# Substitutions in a minibinder against an ABM domain-containing protein

The target was an ABM domain-containing protein from Chloroflexota.

Target sequence: MIARIWRGILRVNVSEDYLRHLGESVIPAYRAAEGNQSIHILLDAQGEFVTILLLSFWESRAALEAFRDPHKLASEAATVYEVAAAEKAAGA

Starting minibinder sequence: SKNLSPAQVRDAIATAEENIRNLITTEPAVRERVKKDPPEERRETLRMRRDYLAMLKDILKDLEGRL

Predicted structure:
């Protein structure tokens, strides 16, 4: 399992429009990609600024490498990690 | 921490600058590694990355002006 992380910084006043774009256009493409396990948008508001973390999990490096990322701020600017340990909460 | 630091912004600027360099480079190995978009999409991507970089530099200037 591979994790991919992109960190971004925005002014609060433009962040809502950006997040709407991610949810409408970017997130669906990740979820439809072969080998994508999950995609998460994490936010940390720091006064006038927001730090955004776009975190995705993939079955393999090959799946991630085959993915043509529509999020063009992240496509060559993200960091890739091997997942050393992961546990899921018991599902329904 | 609870406040955005100049160091965090400087790291983001460095990453954004490298992202732009990778898009416009003539280095053959880097160009083969970077996924190729149609020319119109690549121009739009470059505009987006430059706009993002400009915002980051403006944020840094704002934060440094408070110090």
């Amino acid at each position: 399992m591979i994790a991919r992380i992109w960190r971004g910084i925005l002014r609060v006043n433009v962040s809502e429009d950006y997040l709407r774009h991610l949810g409408e256009s970017v997130i669906p493409a990740y979820r439809a990609a072969e080998g994508n396990q999950s995609i998460h948008i994490l936010l940390d508001a720091q006064g006038e600024f927001v730090t955004i973390l776009l975190l995705s999990f993939w079955e393999s490096r090959a799946a991630l490498e085959a993915f043509r990322d529509p999020h063009k701020l992240a496509s060559e600017a993200a960091t890739v990690y091997e997942v050393a340990a992961a546990e899921k909460a018991a599902g329904a | 921490s609870k406040n955005l630091s100049p160091a965090q912004v400087r790291d983001a600027i460095a990453t954004a600058e490298e992202n732009i360099r990778n898009l416009i480079t003539t280095e053959p190995a880097v160009r083969e590694r970077v996924k190729k978009d149609p020319p119109e999409e690549r121009r739009e991507t470059l505009r987006m990355r430059r706009d993002y970089l400009a915002m980051l530099k403006d944020i840094l200037k704002d934060l440094e002006g408070r110090l």

All structures and binding changes described here were computed predictions rather than measurements.

## Trial 1: A12V+D62N

In the starting binder, the first baseline, Ala12 on helix 1 packed against target Ile9. Asp62 on helix 2 formed a salt bridge with target Arg11, close to the like-charged Glu48. With A12V+D62N, predicted binding appeared greatly diminished. No reliable pose emerged, and either crowding or the missing charge could have been responsible.

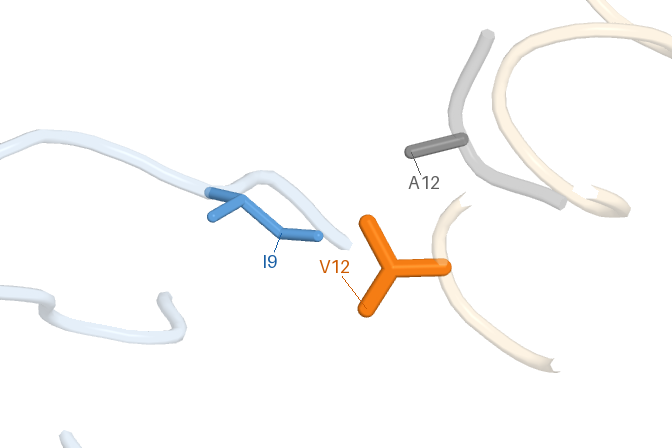
A12V overlaid on the earlier pose beside target Ile9, with the old side chain gray, the new one orange and target residues blue. In every panel, a dashed line is a polar contact in that particular model; a bond that most other predictions lack is treated as absent in the text.

## Trial 2: Y52F

Binder Tyr52, on helix 2, lay against target Trp6 and Leu73 and hydrogen-bonded to the Ile9 backbone. The Y52F variant lost much of its predicted affinity and could not be confidently placed. Phenylalanine lacks only the hydroxyl, so that hydrogen bond was probably an anchor.

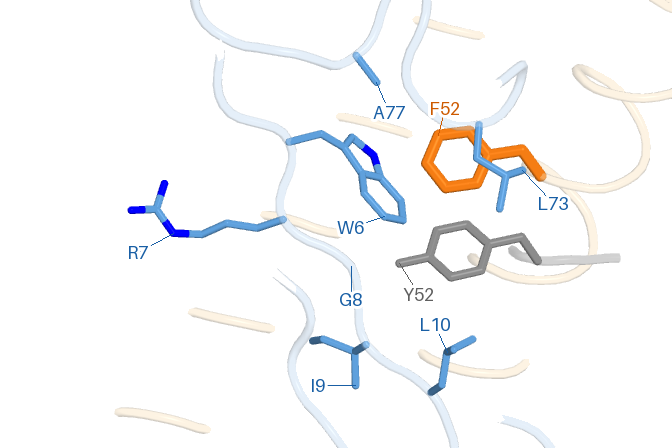
Y52F overlaid on the earlier pose, with target residues including Trp6, Ile9 and Leu73.

## Trial 3: A12K

Lysine replaced binder Ala12, which touched target Ile9. Introduced into the baseline, A12K produced a large loss in modelled binding. The pose became uncertain, perhaps because a long, charged side chain did not fit this nonpolar contact.

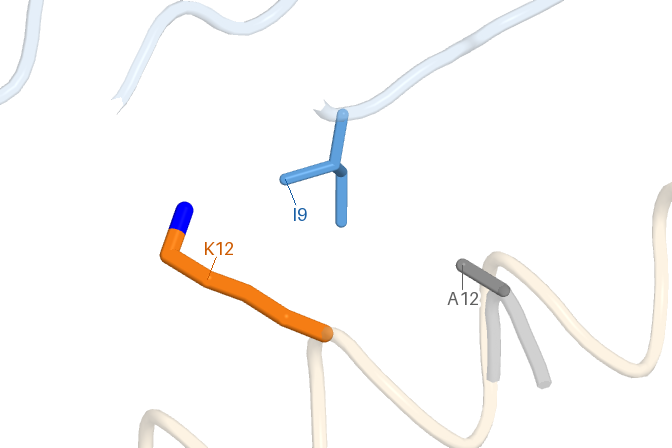
A12K overlaid on the earlier pose beside target Ile9.

## Trial 4: T15V

Binder Thr15, on helix 1, rested against target Ala77. With T15V, predicted affinity was maintained, and the baseline stayed unchanged. Valine, similar to threonine in shape, still touched Ala77, suggesting that the hydroxyl was dispensable. Elsewhere, binder Leu4 left target Gln46, and binder Lys36 lost its backbone hydrogen bond to target Arg68.

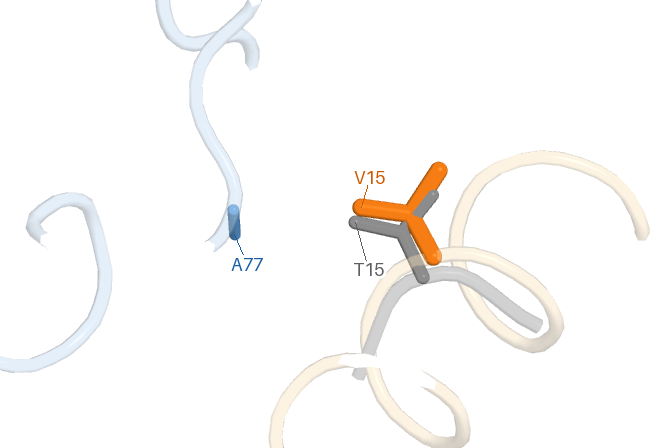
T15V beside target Ala77.

## Trial 5: P6K+T15V

This trial again replaced binder Thr15, next to target Ala77, along with Pro6, a helix 1 residue with no lasting target contact. The modelled grip of the P6K+T15V variant tightened, and it became the baseline.

The binder shifted, bringing Val15 against target Arg7, Gly8 and Ile9. Binder Asn19 traded its hydrogen bond to the target's Leu73 backbone for bonds to the Arg7 and Ile9 backbones, and binder Thr26 met target Glu76. This new seating may explain the gain. Since T15V alone had been neutral, P6K apparently contributed, but Lys6 made no steady contact that showed how.

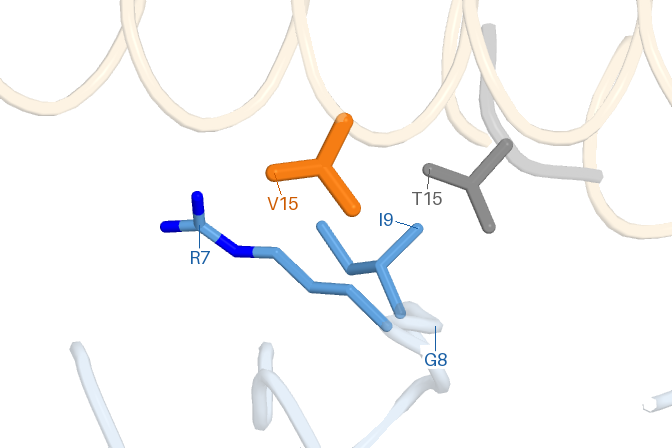
T15V with target Arg7, Gly8 and Ile9, the old binder overlaid on the new pose.

## Trial 6: A16V

Binder Ala16, on helix 1, only grazed target Ile9. In the presence of A16V, predicted binding appeared unaffected, and the substitution was not kept. Valine packed against Ile9, but binder Asn19 lost its hydrogen bond to that residue and binder Met55 left target Val14. These changes may have cancelled out.

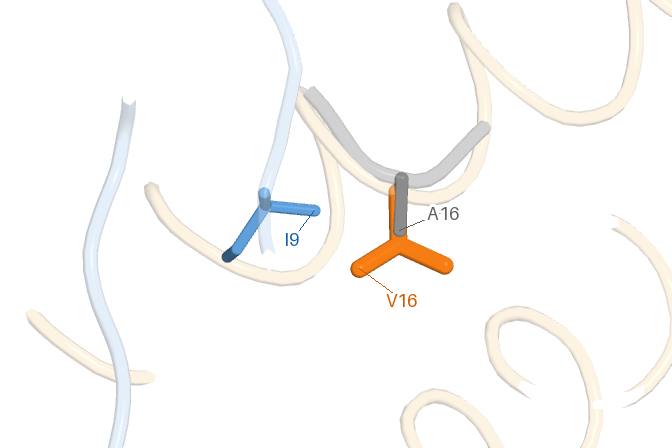
A16V beside target Ile9.

## Trial 7: M48F+R49W

On binder helix 2, Met48 lay against target Lys72, while Arg49 brushed Lys72, Leu73 and Ser75. The M48F+R49W variant lost a great deal of computed affinity.

In a shifted pose, Phe48 met target Tyr18 and His71, while Trp49 touched target Trp6 and Leu73 and hydrogen-bonded to the His71 backbone. Binder Val15 came away from target Arg7 and Gly8. The bulky pair may have won its contacts by displacing helix 1.

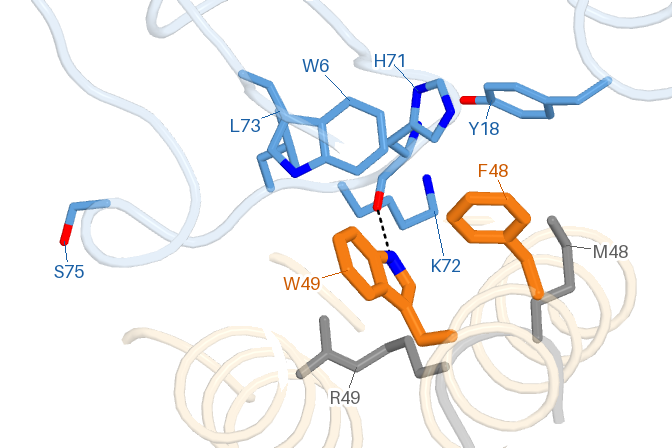
M48F+R49W with target Trp6, Tyr18, His71, Lys72, Leu73 and Ser75.

## Trial 8: D37E+I59M

Asp37, in the binder's connecting loop, formed a salt bridge with target Arg68, and Ile59 on helix 2 sat against target Leu10, Arg11 and Phe49. Introduced into the baseline, D37E+I59M produced a large loss in predicted binding.

Glu37 found no steady partner, whereas Met59 kept the old contacts and added target Ile9. The binder moved, taking Val15 off target Arg7 and Gly8. The lost bridge or the altered packing might have been responsible.

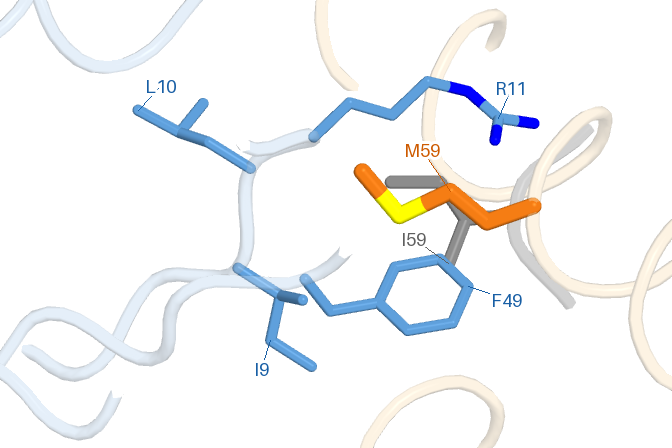
I59M with target Ile9, Leu10, Arg11 and Phe49.

## Trial 9: L63Q+R66F

Near the end of binder helix 2, Leu63 and Arg66 both touched target Phe49, and Arg66 formed a salt bridge with target Glu48. With L63Q+R66F, expected affinity worsened sharply, leaving no dependable pose. The pair removed both a hydrophobic side chain at 63 and a complementary charge at 66, and either could have mattered.

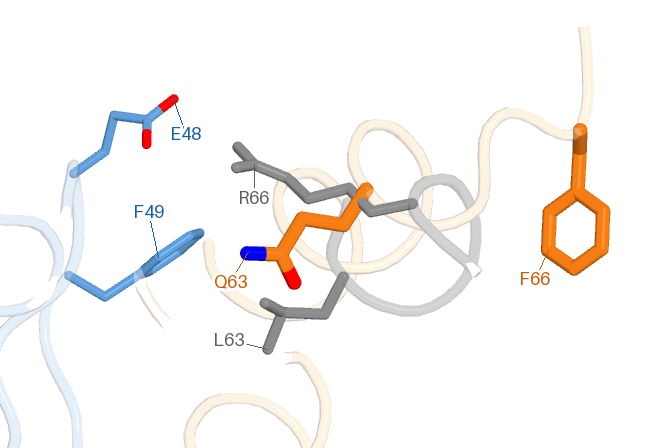
L63Q+R66F overlaid on the earlier pose beside target Glu48 and Phe49.

## Trial 10: Q8E

Binder Gln8, on helix 1, leaned against target Gln46. The predicted grip of the Q8E variant neither tightened nor loosened, so the baseline stood. Glutamate kept the contact, probably because it resembles glutamine in shape. Binder Glu41 lost its salt bridge to target Arg68 at no evident net cost.

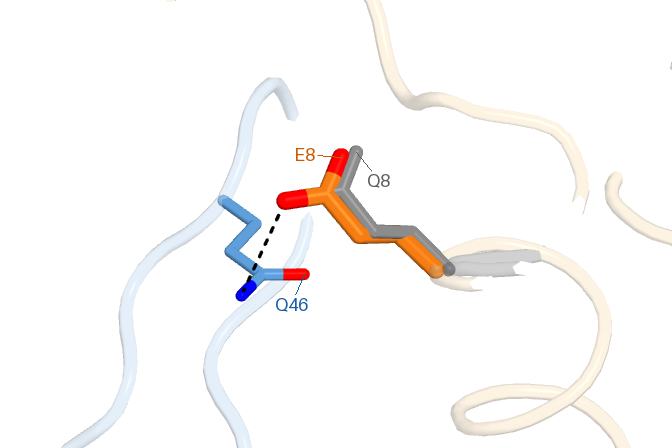
Q8E beside target Gln46.

## Trial 11: A16F

Phenylalanine replaced binder Ala16, which lightly touched target Ile9. In the presence of A16F, modelled binding appeared severely diminished, and the binder had no convincing placement. The space that had accepted valine was probably too small for an aromatic ring.

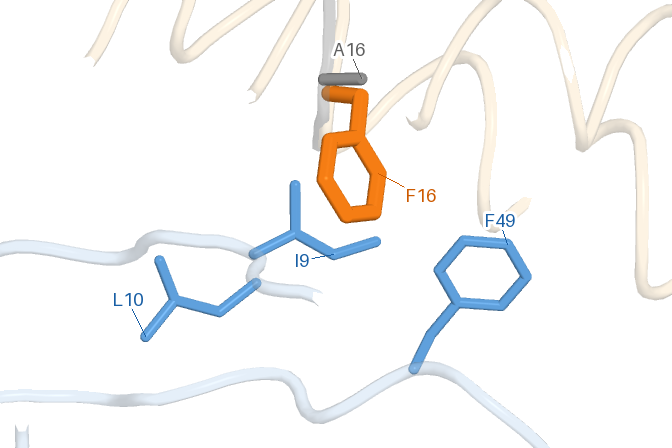
A16F overlaid on the earlier pose with target Ile9, Leu10 and Phe49.

## Trial 12: V15A+Y52K

Binder Val15 covered target Arg7, Gly8 and Ile9, while binder Tyr52 touched target Leu10 and Leu73 and hydrogen-bonded to the Ile9 backbone. The V15A+Y52K variant lost much of its predicted affinity.

Ala15 reached only Ile9. Lys52 preserved the hydrogen bond and the Leu73 contact but lost Leu10, and binder Asn19 newly touched target Gly8. Reduced packing at either substituted position could explain the loss, which the hydrogen bond did not prevent.

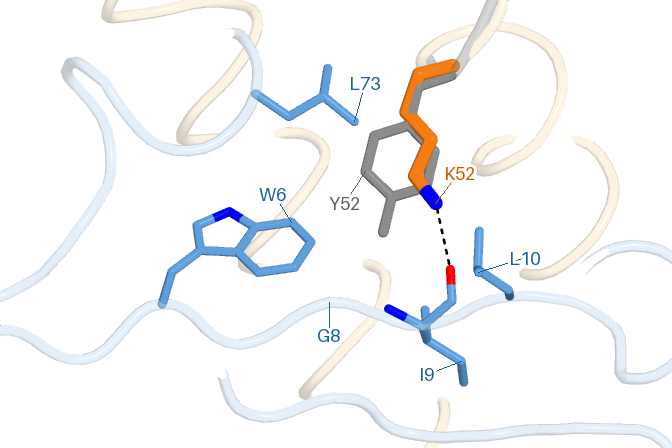
Y52K with target Trp6, Gly8, Ile9, Leu10 and Leu73.

## Trial 13: M48I

Binder Met48, on helix 2, rested against target Lys72. Introduced into the baseline, M48I produced a gain in predicted binding and was carried forward. Isoleucine kept Lys72 and also reached target Leu73. Its branched, less flexible side chain probably fitted the nonpolar surface formed by that leucine and the lysine's hydrocarbon stem.

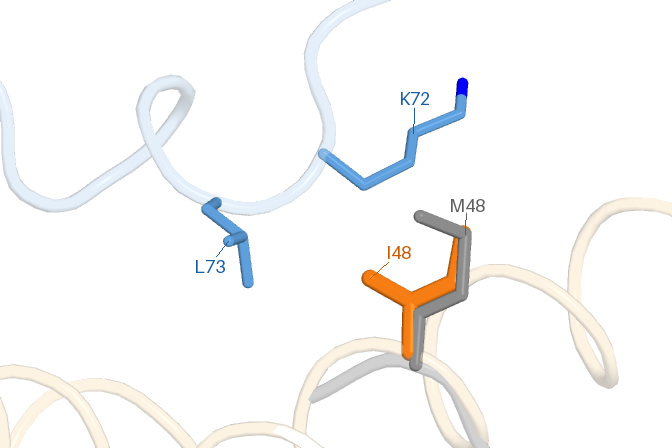
M48I beside target Lys72 and Leu73.

## Trial 14: R66K

Binder Arg66 paired with target Glu48 and lay against target Phe49. With R66K, computed affinity worsened. Lysine retained the charge but lost the salt bridge and only skimmed Phe49. Binder Leu4, Gln8 and Asn19 also lost interactions with target Phe49, Gln46 and Ile9, respectively. Arginine's longer reach and flat guanidinium group likely let it engage both partners at once.

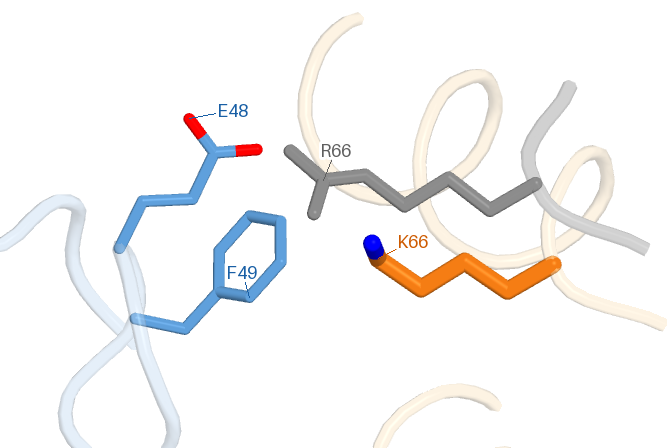
R66K beside target Glu48 and Phe49.

## Trial 15: V15D

Aspartate replaced binder Val15, which packed against target Arg7, Gly8 and Ile9. The modelled grip of the V15D variant loosened. Asp15 formed a salt bridge with Arg7, but the packing disappeared, as did the hydrogen bond from binder Asn19 to Ile9. The charge pair apparently did not repay those losses.

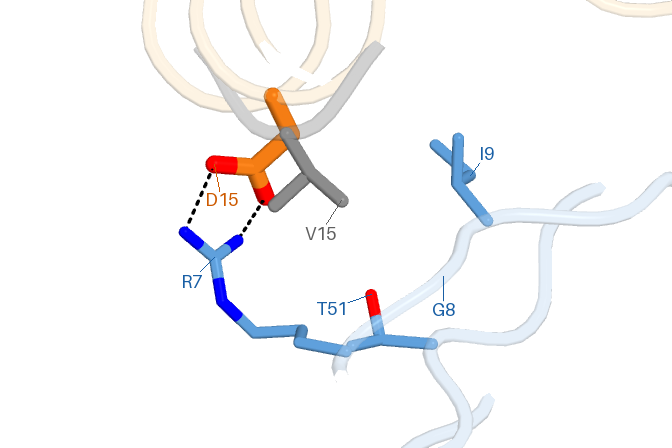
V15D with target Arg7, Gly8, Ile9 and Thr51.

## Trial 16: Q8K+A12F

On binder helix 1, Gln8 touched target Gln46, and Ala12 now made only glancing contact with target Ile9. In the presence of Q8K+A12F, predicted binding appeared greatly diminished, with no trustworthy pose. Crowding at position 12 would agree with the earlier valine and lysine variants, although Q8K could also have contributed.

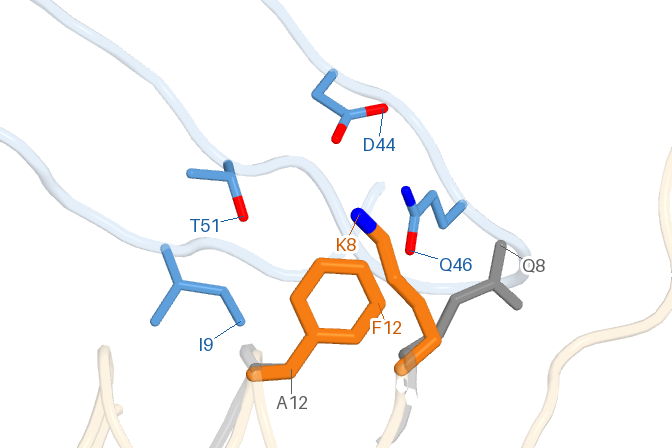
Q8K+A12F overlaid on the earlier pose with target Ile9, Asp44, Gln46 and Thr51.

## The final design: P6K+T15V+M48I

The best design carried P6K+T15V+M48I. It was predicted to bind better than the starting minibinder, with a confidently modelled interface.

Final sequence: SKNLSKAQVRDAIAVAEENIRNLITTEPAVRERVKKDPPEERRETLRIRRDYLAMLKDILKDLEGRL

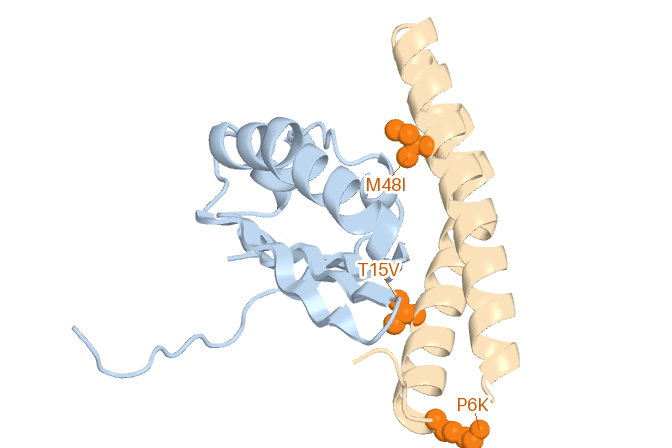
The final complex, with the target pale blue, the binder pale orange and the P6K+T15V+M48I side chains as orange spheres.

## What this target wants from a binder

The predictions favored close packing and backbone hydrogen bonds along the target strand from Trp6 to Arg11. On the binder, that meant valine at 15, accompanied by Lys6, and a tyrosine at 52 offering both ring and hydroxyl. Asn19 also bonded to this backbone, though it was never varied.

Along binder helix 2, they favored isoleucine at 48 against target Lys72 and Leu73, and arginine at 66 against target Glu48 and Phe49. Binder Ile59 and Leu63 gave Phe49 hydrophobic cover, while Asp37 and Asp62 paired with target Arg68 and Arg11. Those four binder positions were changed only in pairs of substitutions, so their individual importance remained uncertain.

The predictions argued against enlarging binder Ala12, placing an aromatic ring at 16, putting aspartate at 15, removing the Tyr52 hydroxyl, exchanging Arg66 for lysine, or making 48 and 49 both aromatic. New contacts alone did not ensure better predicted binding, particularly when they cost existing ones along the target strand.